A phenylalanine on a short stretch of otherwise smaller side chains was the most distinctive residue of this site on the target, an Fe-S metabolism associated domain-containing protein. The site also held aliphatic and polar residues, including an arginine, and the binder was a helical minibinder of 70 residues. All structures and outcomes here were predicted rather than measured, and real binding may differ.

Target sequence: MIIEKIKAKGMEISVLEGTDRLQYLIDIANDAAELDNQYKIHDNKIAGCASNLWVVGSKQSNDTMVYRFDADAFITKGTAKLVIDLLNNEQIAEISKLSKNDFKNLGILELLTAQRQSGLSNLIDTLISIAKKNLA

Starting binder: HKTQEQINEMKELADPVLNFLAKKGIITKKEYVKGVENIDLAIKIGKKYYDKLDDETKAAFDELVKIHNQ

Structure prediction before any mutation:
């Protein structure tokens, strides 16, 4: 269940102290795959981010989603990877039921500036919207 | 002395400065993390490496210092 994955990840992060939570985001950003430059276009760009964040998504034959992304800033890239890894290979119908509020259980909002919280909100809305467009 | 709004604005300006330097390998990722949590440290780092910044990032740093000096 996606909501249980989110809660479990939030508990994993909650044991980190001080700046270790930010360090965690930066560490996972280093593991993120690069996005091909052909997808780094305005139509794929998430609004409300001070730096660039691009996202594309596609349906797999088993009705699951695969999202791909890239970002210029370390915190943005790590935040996006954290969220996208929770949704990748999950059922389109289950992603479509989510809301931004379900991601509050990650417990990362206090790590983010107001601009970054807005960007995270727009990212989540976009990921859910892409899934909904793929409902058949 | 500083309002929470001014502190948040300074953090928004400090991040691109520190991110630029970390991507270039001029500072470590550990220094980046410390700087995003500590405005005085971010300013010290940006002053030390000012000549390494590009024009856009210099503009962000100059605004950060301006707000800090208010």
């Amino acid at each position: 269940m996606i909501i249980e994955k989110i809660k479990a990840k939030g508990m994993e992060i909650s044991v980190l102290e001080g700046t270790d939570r930010l360090q965690y985001l930066i560490d996972i950003a280093n593991d993120a795959a690069e996005l091909d430059n052909q997808y780094k276009i305005h139509d794929n760009k998430i609004a409300g981010c001070a730096s660039n964040l691009w996202v594309v998504g596609s349906k797999q034959s088993n009705d699951t989603m695969v999202y791909r992304f890239d970002a210029d800033a370390f915190i943005t890239k790590g935040t996006a990877k954290l969220v996208i890894d929770l949704l990748n290979n999950e059922q389109i119908a289950e992603i479509s039921k989510l809301s931004k509020n379900d991601f509050k259980n990650l417990g990362i909002l206090e790590l983010l500036t107001a601009q970054r919280q807005s960007g995270l909100s727009n990212l989540i809305d976009t990921l859910i919207s892409i899934a909904k467009k793929n409902l058949a | 002395h500083k309002t929470q709004e001014q502190i948040n604005e300074m953090k928004e300006l400090a991040d691109p400065v520190l991110n630029f330097l970390a991507k270039k390998g001029i500072i470590t990722k550990k220094e980046y993390v410390k700087g995003v949590e500590n405005i005085d440290l971010a300013i010290k780092i940006g002053k030390k490496y000012y000549d390494k910044l590009d024009d856009e990032t210099k503009a962000a740093f100059d605004e950060l210092v301006k707000i800090h000096n208010q």

Each trial was built on the current lead and compared with it, beginning with the starting binder.

Trial 1 changed valine 33 to asparagine in the binder's second helix. The starting binder had no reliable placement on the target, so the valine had no contacts to assign. Honestly, the mutant looked like a step backward in predicted binding, and it was dropped. Its placement was also uncertain, leaving no contacts to explain the result.

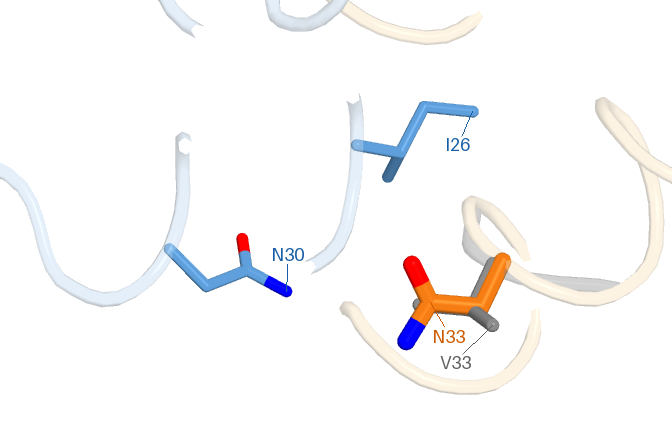
Valine 33 to asparagine near target Ile26 and Asn30, with the old binder laid onto the new pose, the old side chain gray, the new one orange and target residues blue. Dashes in these pictures mark polar contacts in a single prediction; only those that persist from model to model count as bonds in the text.

Trial 2 changed lysine 29 to leucine, again in the second helix and with no dependable contacts beforehand. The annotation for this edit was better predicted binding, and it became the current lead. The binder now took a defined position, with Leu29 against the target's Ile26, Asn30 and Phe74. A branched hydrocarbon probably suited this largely nonpolar patch better than a charged lysine, which is costly to shield from water.

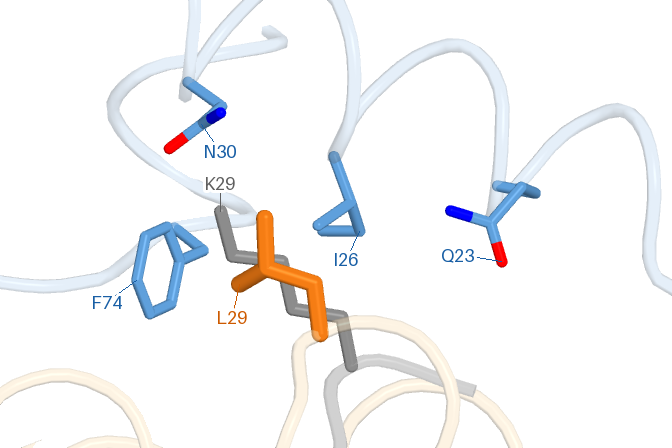
Lysine 29 to leucine, with target Gln23, Ile26, Asn30 and Phe74.

Trial 3 changed asparagine 19 to glutamine in the first helix. The asparagine lay against the target's Ala73 and Phe74 and hydrogen-bonded to the Phe74 backbone. Predicted affinity, set against the current lead, came out about even, and asparagine stayed. Glutamine kept those contacts and added a hydrogen bond to the target's Asp72 backbone, a gain perhaps offset by the cost of ordering a longer side chain.

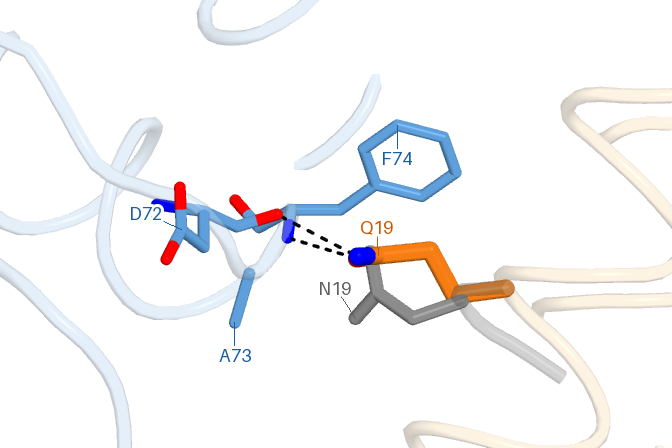
Asparagine 19 to glutamine, with target Asp72, Ala73 and Phe74.

Trial 4 changed lysine 30 to leucine in the second helix, where the lysine only grazed the target's Gln23. Frankly, the mutant looked like a step backward in the prediction, and it was set aside. The binder could no longer be placed reliably. So faint a contact did not explain the loss, though a mostly exposed position may prefer a polar residue.

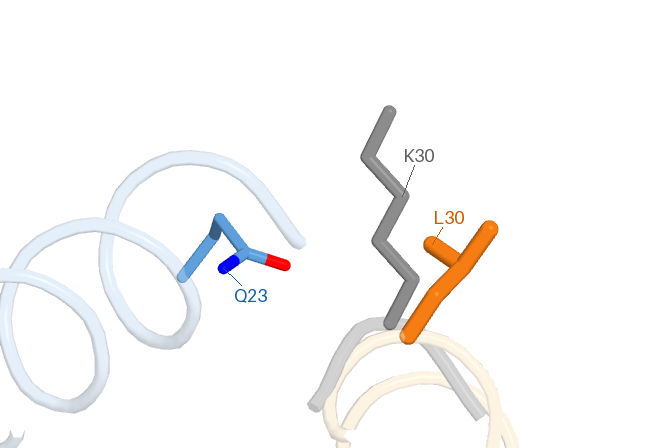
Lysine 30 to leucine, with target Gln23.

Trial 5 changed glutamate 37 to aspartate, further along the second helix. The glutamate rested on the target's Thr19 and Leu22. The edit was annotated as making little difference to expected binding and was not kept. The shorter aspartate just brushed Thr19, suggesting that the glutamate's packing had contributed little on balance.

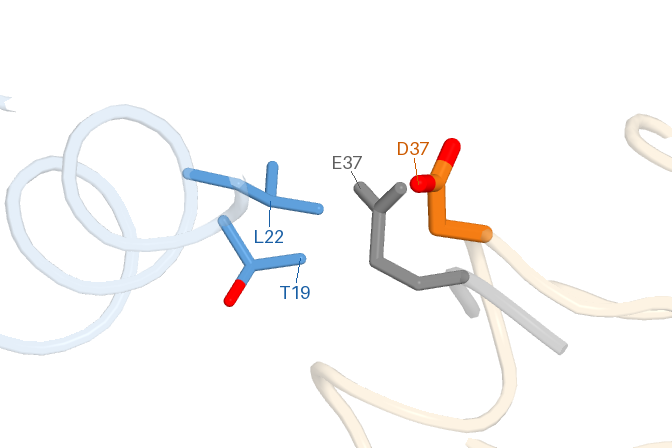
Glutamate 37 to aspartate, with target Thr19 and Leu22.

Trial 6 changed asparagine 19 to leucine, replacing the amide that touched the target's Ala73 and Phe74 and bonded to the Phe74 backbone. Modelled affinity came out far behind the current lead, so asparagine remained. The variant had no settled position on the target. Leucine is similar in size, but its side chain cannot hydrogen-bond. Since glutamine had been tolerated, the amide was probably what mattered.

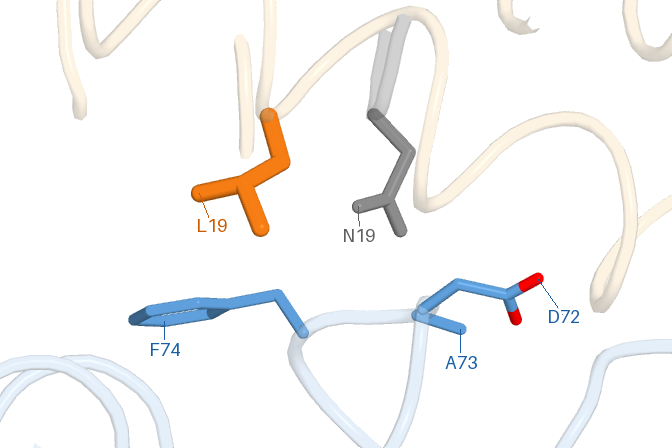
Asparagine 19 to leucine, with target Asp72, Ala73 and Phe74.

Trial 7 combined asparagine 8 to aspartate, in the first helix, with glutamate 37 to glutamine. The asparagine had no consistent partner, while the glutamate lay on the target's Thr19 and Leu22. The double mutant looked like an improvement in predicted binding, and both edits were carried forward. Gln37 kept the same partners, and the binder's Asp8 and Lys11 now met the target's Thr113. That added packing may have helped, but neither edit could be credited alone.

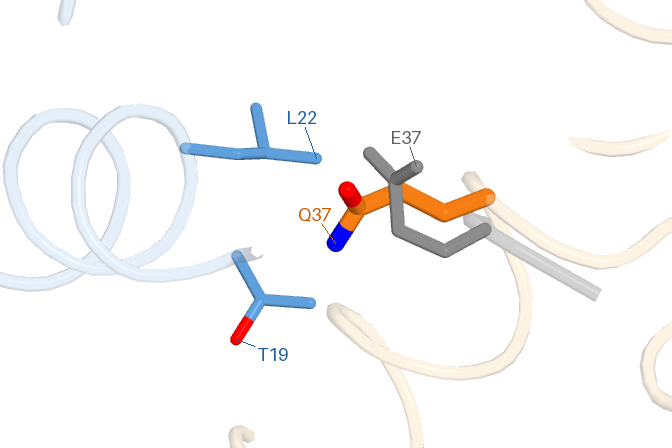
Glutamate 37 to glutamine, with target Thr19 and Leu22.

Trial 8 changed glutamate 12 to valine in the first helix. The glutamate packed against and hydrogen-bonded to the target's Thr113 and formed a salt bridge with its Arg116. The annotation read worse predicted binding, and the edit was discarded. Valine only skimmed the target's Gln115, while binder Asp8 lost Thr113 and binder Val36 lost the target's Leu22. Removing both the charge pairing and the hydrogen bond likely loosened the wider interface.

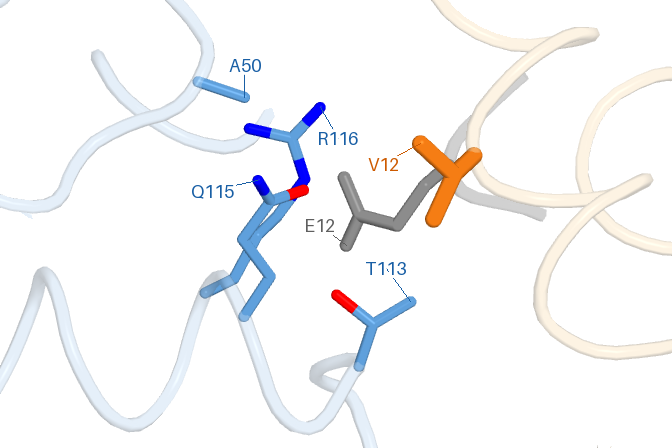
Glutamate 12 to valine, with target Thr113, Gln115 and Arg116.

Trial 9 changed aspartate 8 to serine, where the aspartate sat against the target's Thr113. Computed affinity came out behind the current lead, and aspartate stayed. Serine made only glancing contact with the target's Thr113 and Ala114. Binder Lys11 also left Thr113, and binder Glu12 lost its salt bridge to target Arg116, so the aspartate seemed to help seat this whole stretch of helix.

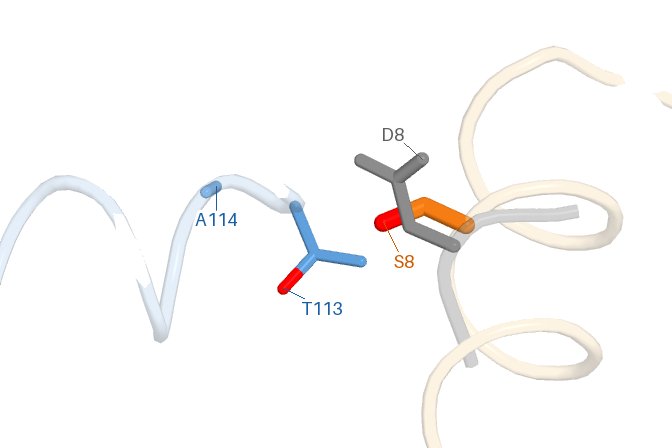
Aspartate 8 to serine, with target Thr113 and Ala114.

Trial 10 paired lysine 23 to isoleucine, in the first helix, with glutamine 37 to methionine. The lysine hydrogen-bonded to the target's Asp72 backbone and lay along its Phe74, while the glutamine touched its Thr19 and Leu22. Honestly, the mutant looked like a setback for predicted binding, and neither edit was kept. Both new residues preserved the packing, but the backbone bond disappeared and binder Ala22 came away from Phe74. The missing bond was a plausible cause, though methionine could have contributed.

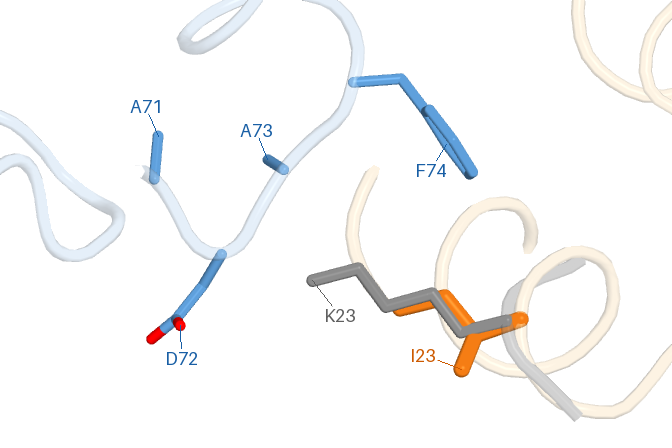
Lysine 23 to isoleucine, with target Ala71, Asp72, Ala73 and Phe74.

Trial 11 paired lysine 23 to isoleucine with leucine 29 to threonine. The lysine reached the target's Asp72 backbone and Phe74, and the leucine covered its Ile26, Asn30 and Phe74. The pair was annotated as far worse for expected binding and was dropped. No dependable placement remained. Weakening the contacts of both helices around Phe74 may have been too much, although each edit's share was unknown.

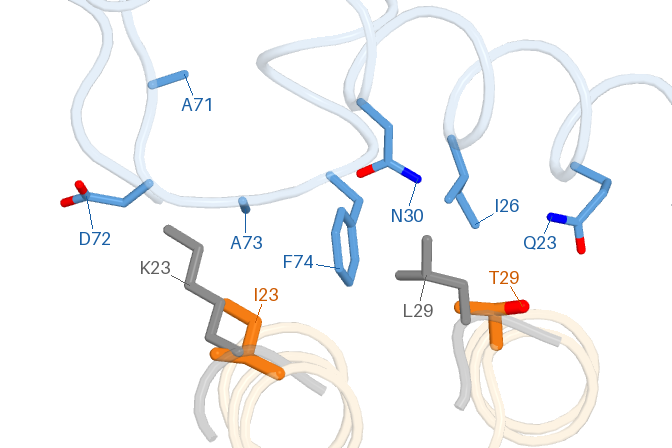
Lysine 23 to isoleucine and leucine 29 to threonine, with target Ile26, Asn30, Asp72 and Phe74.

Trial 12 changed glutamate 12 to aspartate, at the position that engaged the target's Thr113 and Arg116. Predicted affinity came out ahead, and this variant became the current lead. Aspartate retained the packing, hydrogen bond and salt bridge, and binder Asp8 gained a hydrogen bond to the target's Ala114 backbone. Taken with the valine result, this suggested that the carboxylate mattered and that a shorter, less flexible side chain presented it better.

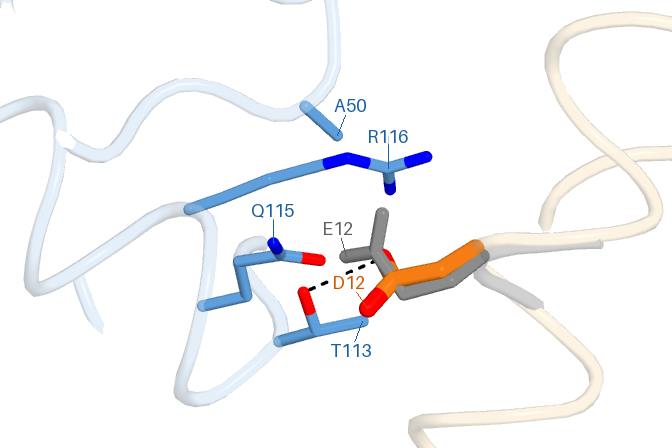
Glutamate 12 to aspartate, with target Thr113, Gln115 and Arg116.

Trial 13 changed lysine 23 to tyrosine. The lysine bonded to the target's Asp72 backbone and leaned on its Phe74. In the prediction, the mutant looked like a step backward, and lysine was retained. Tyrosine still touched Phe74 but, like isoleucine, lacked the backbone bond. This single edit strengthened the inference that the lysine's amino group supplied something packing could not replace.

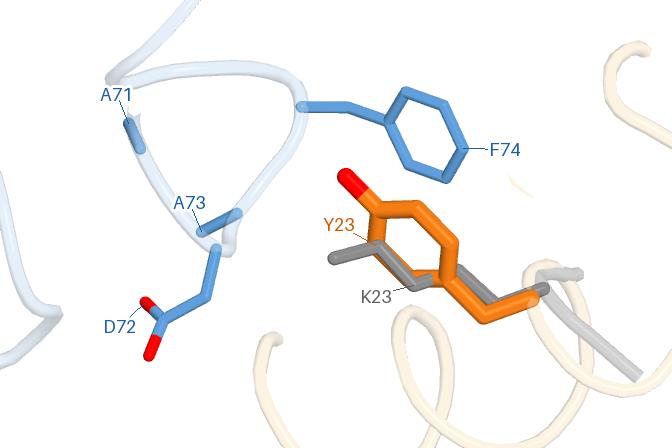
Lysine 23 to tyrosine, with target Ala71, Asp72, Ala73 and Phe74.

Trial 14 combined aspartate 8 to asparagine with glycine 46 to alanine. The aspartate touched the target's Thr113 and bonded to its Ala114 backbone, while the glycine, in the third helix, had no lasting target contact. The annotation was far worse modelled binding, and both edits were rejected. Asn8 scarcely reached Thr113, Ala46 stayed off the interface, and binder Val36 lost the target's Leu22 and Ile75. A preference for aspartate at position 8 fitted the serine result, but alanine might also have disturbed the binder's own packing.

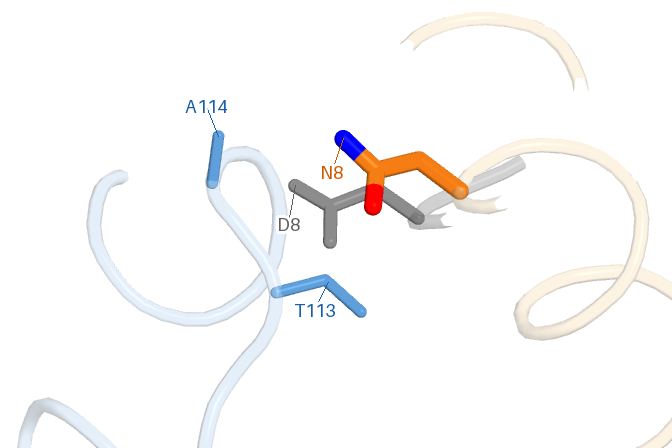
Aspartate 8 to asparagine, with target Thr113 and Ala114.

Trial 15 changed valine 36 to alanine in the second helix, where the valine pressed on the target's Leu22 and Ile75. Expected affinity, set against the current lead, came out ahead, and the edit was carried forward. Alanine had only a faint contact with Leu22, so the contacts did not explain the gain. Its stronger helix preference, or relief of crowding, may have been responsible.

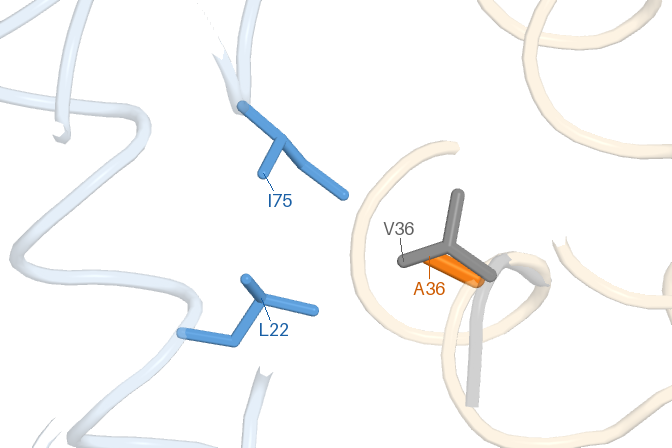
Valine 36 to alanine, with target Leu22 and Ile75.

Trial 16 changed leucine 29 to alanine. The leucine sat among the target's Ile26, Asn30 and Phe74. Honestly, the mutant looked like a large step backward in predicted binding, and leucine stayed. Alanine merely grazed the target's Gln23. Binder Asn19 gained packing against Phe74, but binder Asp15 no longer lay against the target's Arg116. Considered with lysine and threonine, alanine suggested that this patch needed both bulk and nonpolar character.

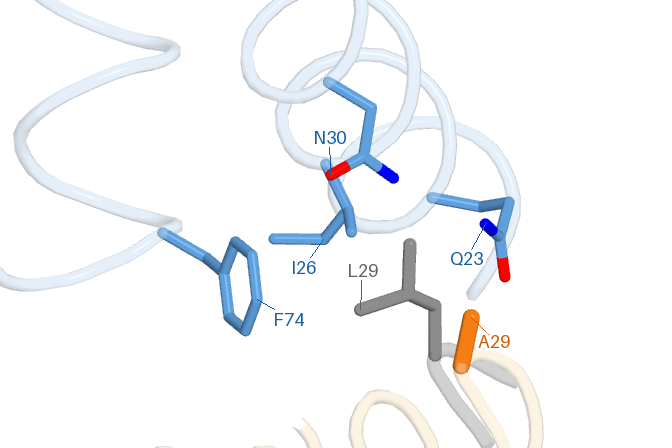
Leucine 29 to alanine, with target Gln23, Ile26, Asn30 and Phe74.

The best design overall was the variant from trial 15. It carried asparagine 8 to aspartate, glutamate 12 to aspartate, lysine 29 to leucine, valine 36 to alanine and glutamate 37 to glutamine. Its predicted binding was far better than that of the starting binder, and its interface was modelled with confidence.

Final binder: HKTQEQIDEMKDLADPVLNFLAKKGIITLKEYVKGAQNIDLAIKIGKKYYDKLDDETKAAFDELVKIHNQ

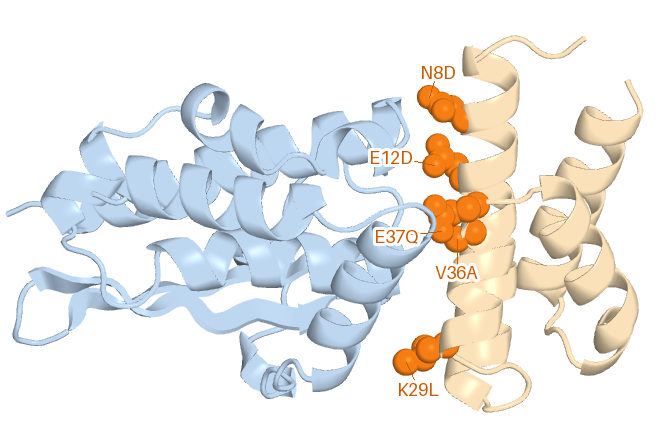
The whole final complex, with the target pale blue, the binder pale orange and the side chains that differ from the start as orange spheres.

The predictions favored a binder that surrounded the target's Phe74 with packing and hydrogen-bonded to the nearby backbone. That meant a bulky nonpolar residue such as leucine at binder position 29, an amide at 19 and lysine at 23. The binder's Ala22 and Tyr32 also met Phe74, though neither was varied. Along the second helix, Tyr32, Val33 and Gln37 together covered the target's Thr19, Leu22, Gln23, Ile26 and Ile75, and alanine was preferred to valine at 36.

Around the target's Thr113, Ala114 and Arg116, the predictions favored short acidic side chains at binder positions 8 and 12, alongside the unedited Lys11 against Thr113 and Asp15 paired with Arg116. They weighed against a small or charged residue at 29, against serine at 8, and against trading the polar groups at 12, 19 or 23 for hydrophobic bulk. Leucine at the marginal position 30 was also disfavored, so added hydrophobicity was expected to pay only where a nonpolar patch on the target could receive it.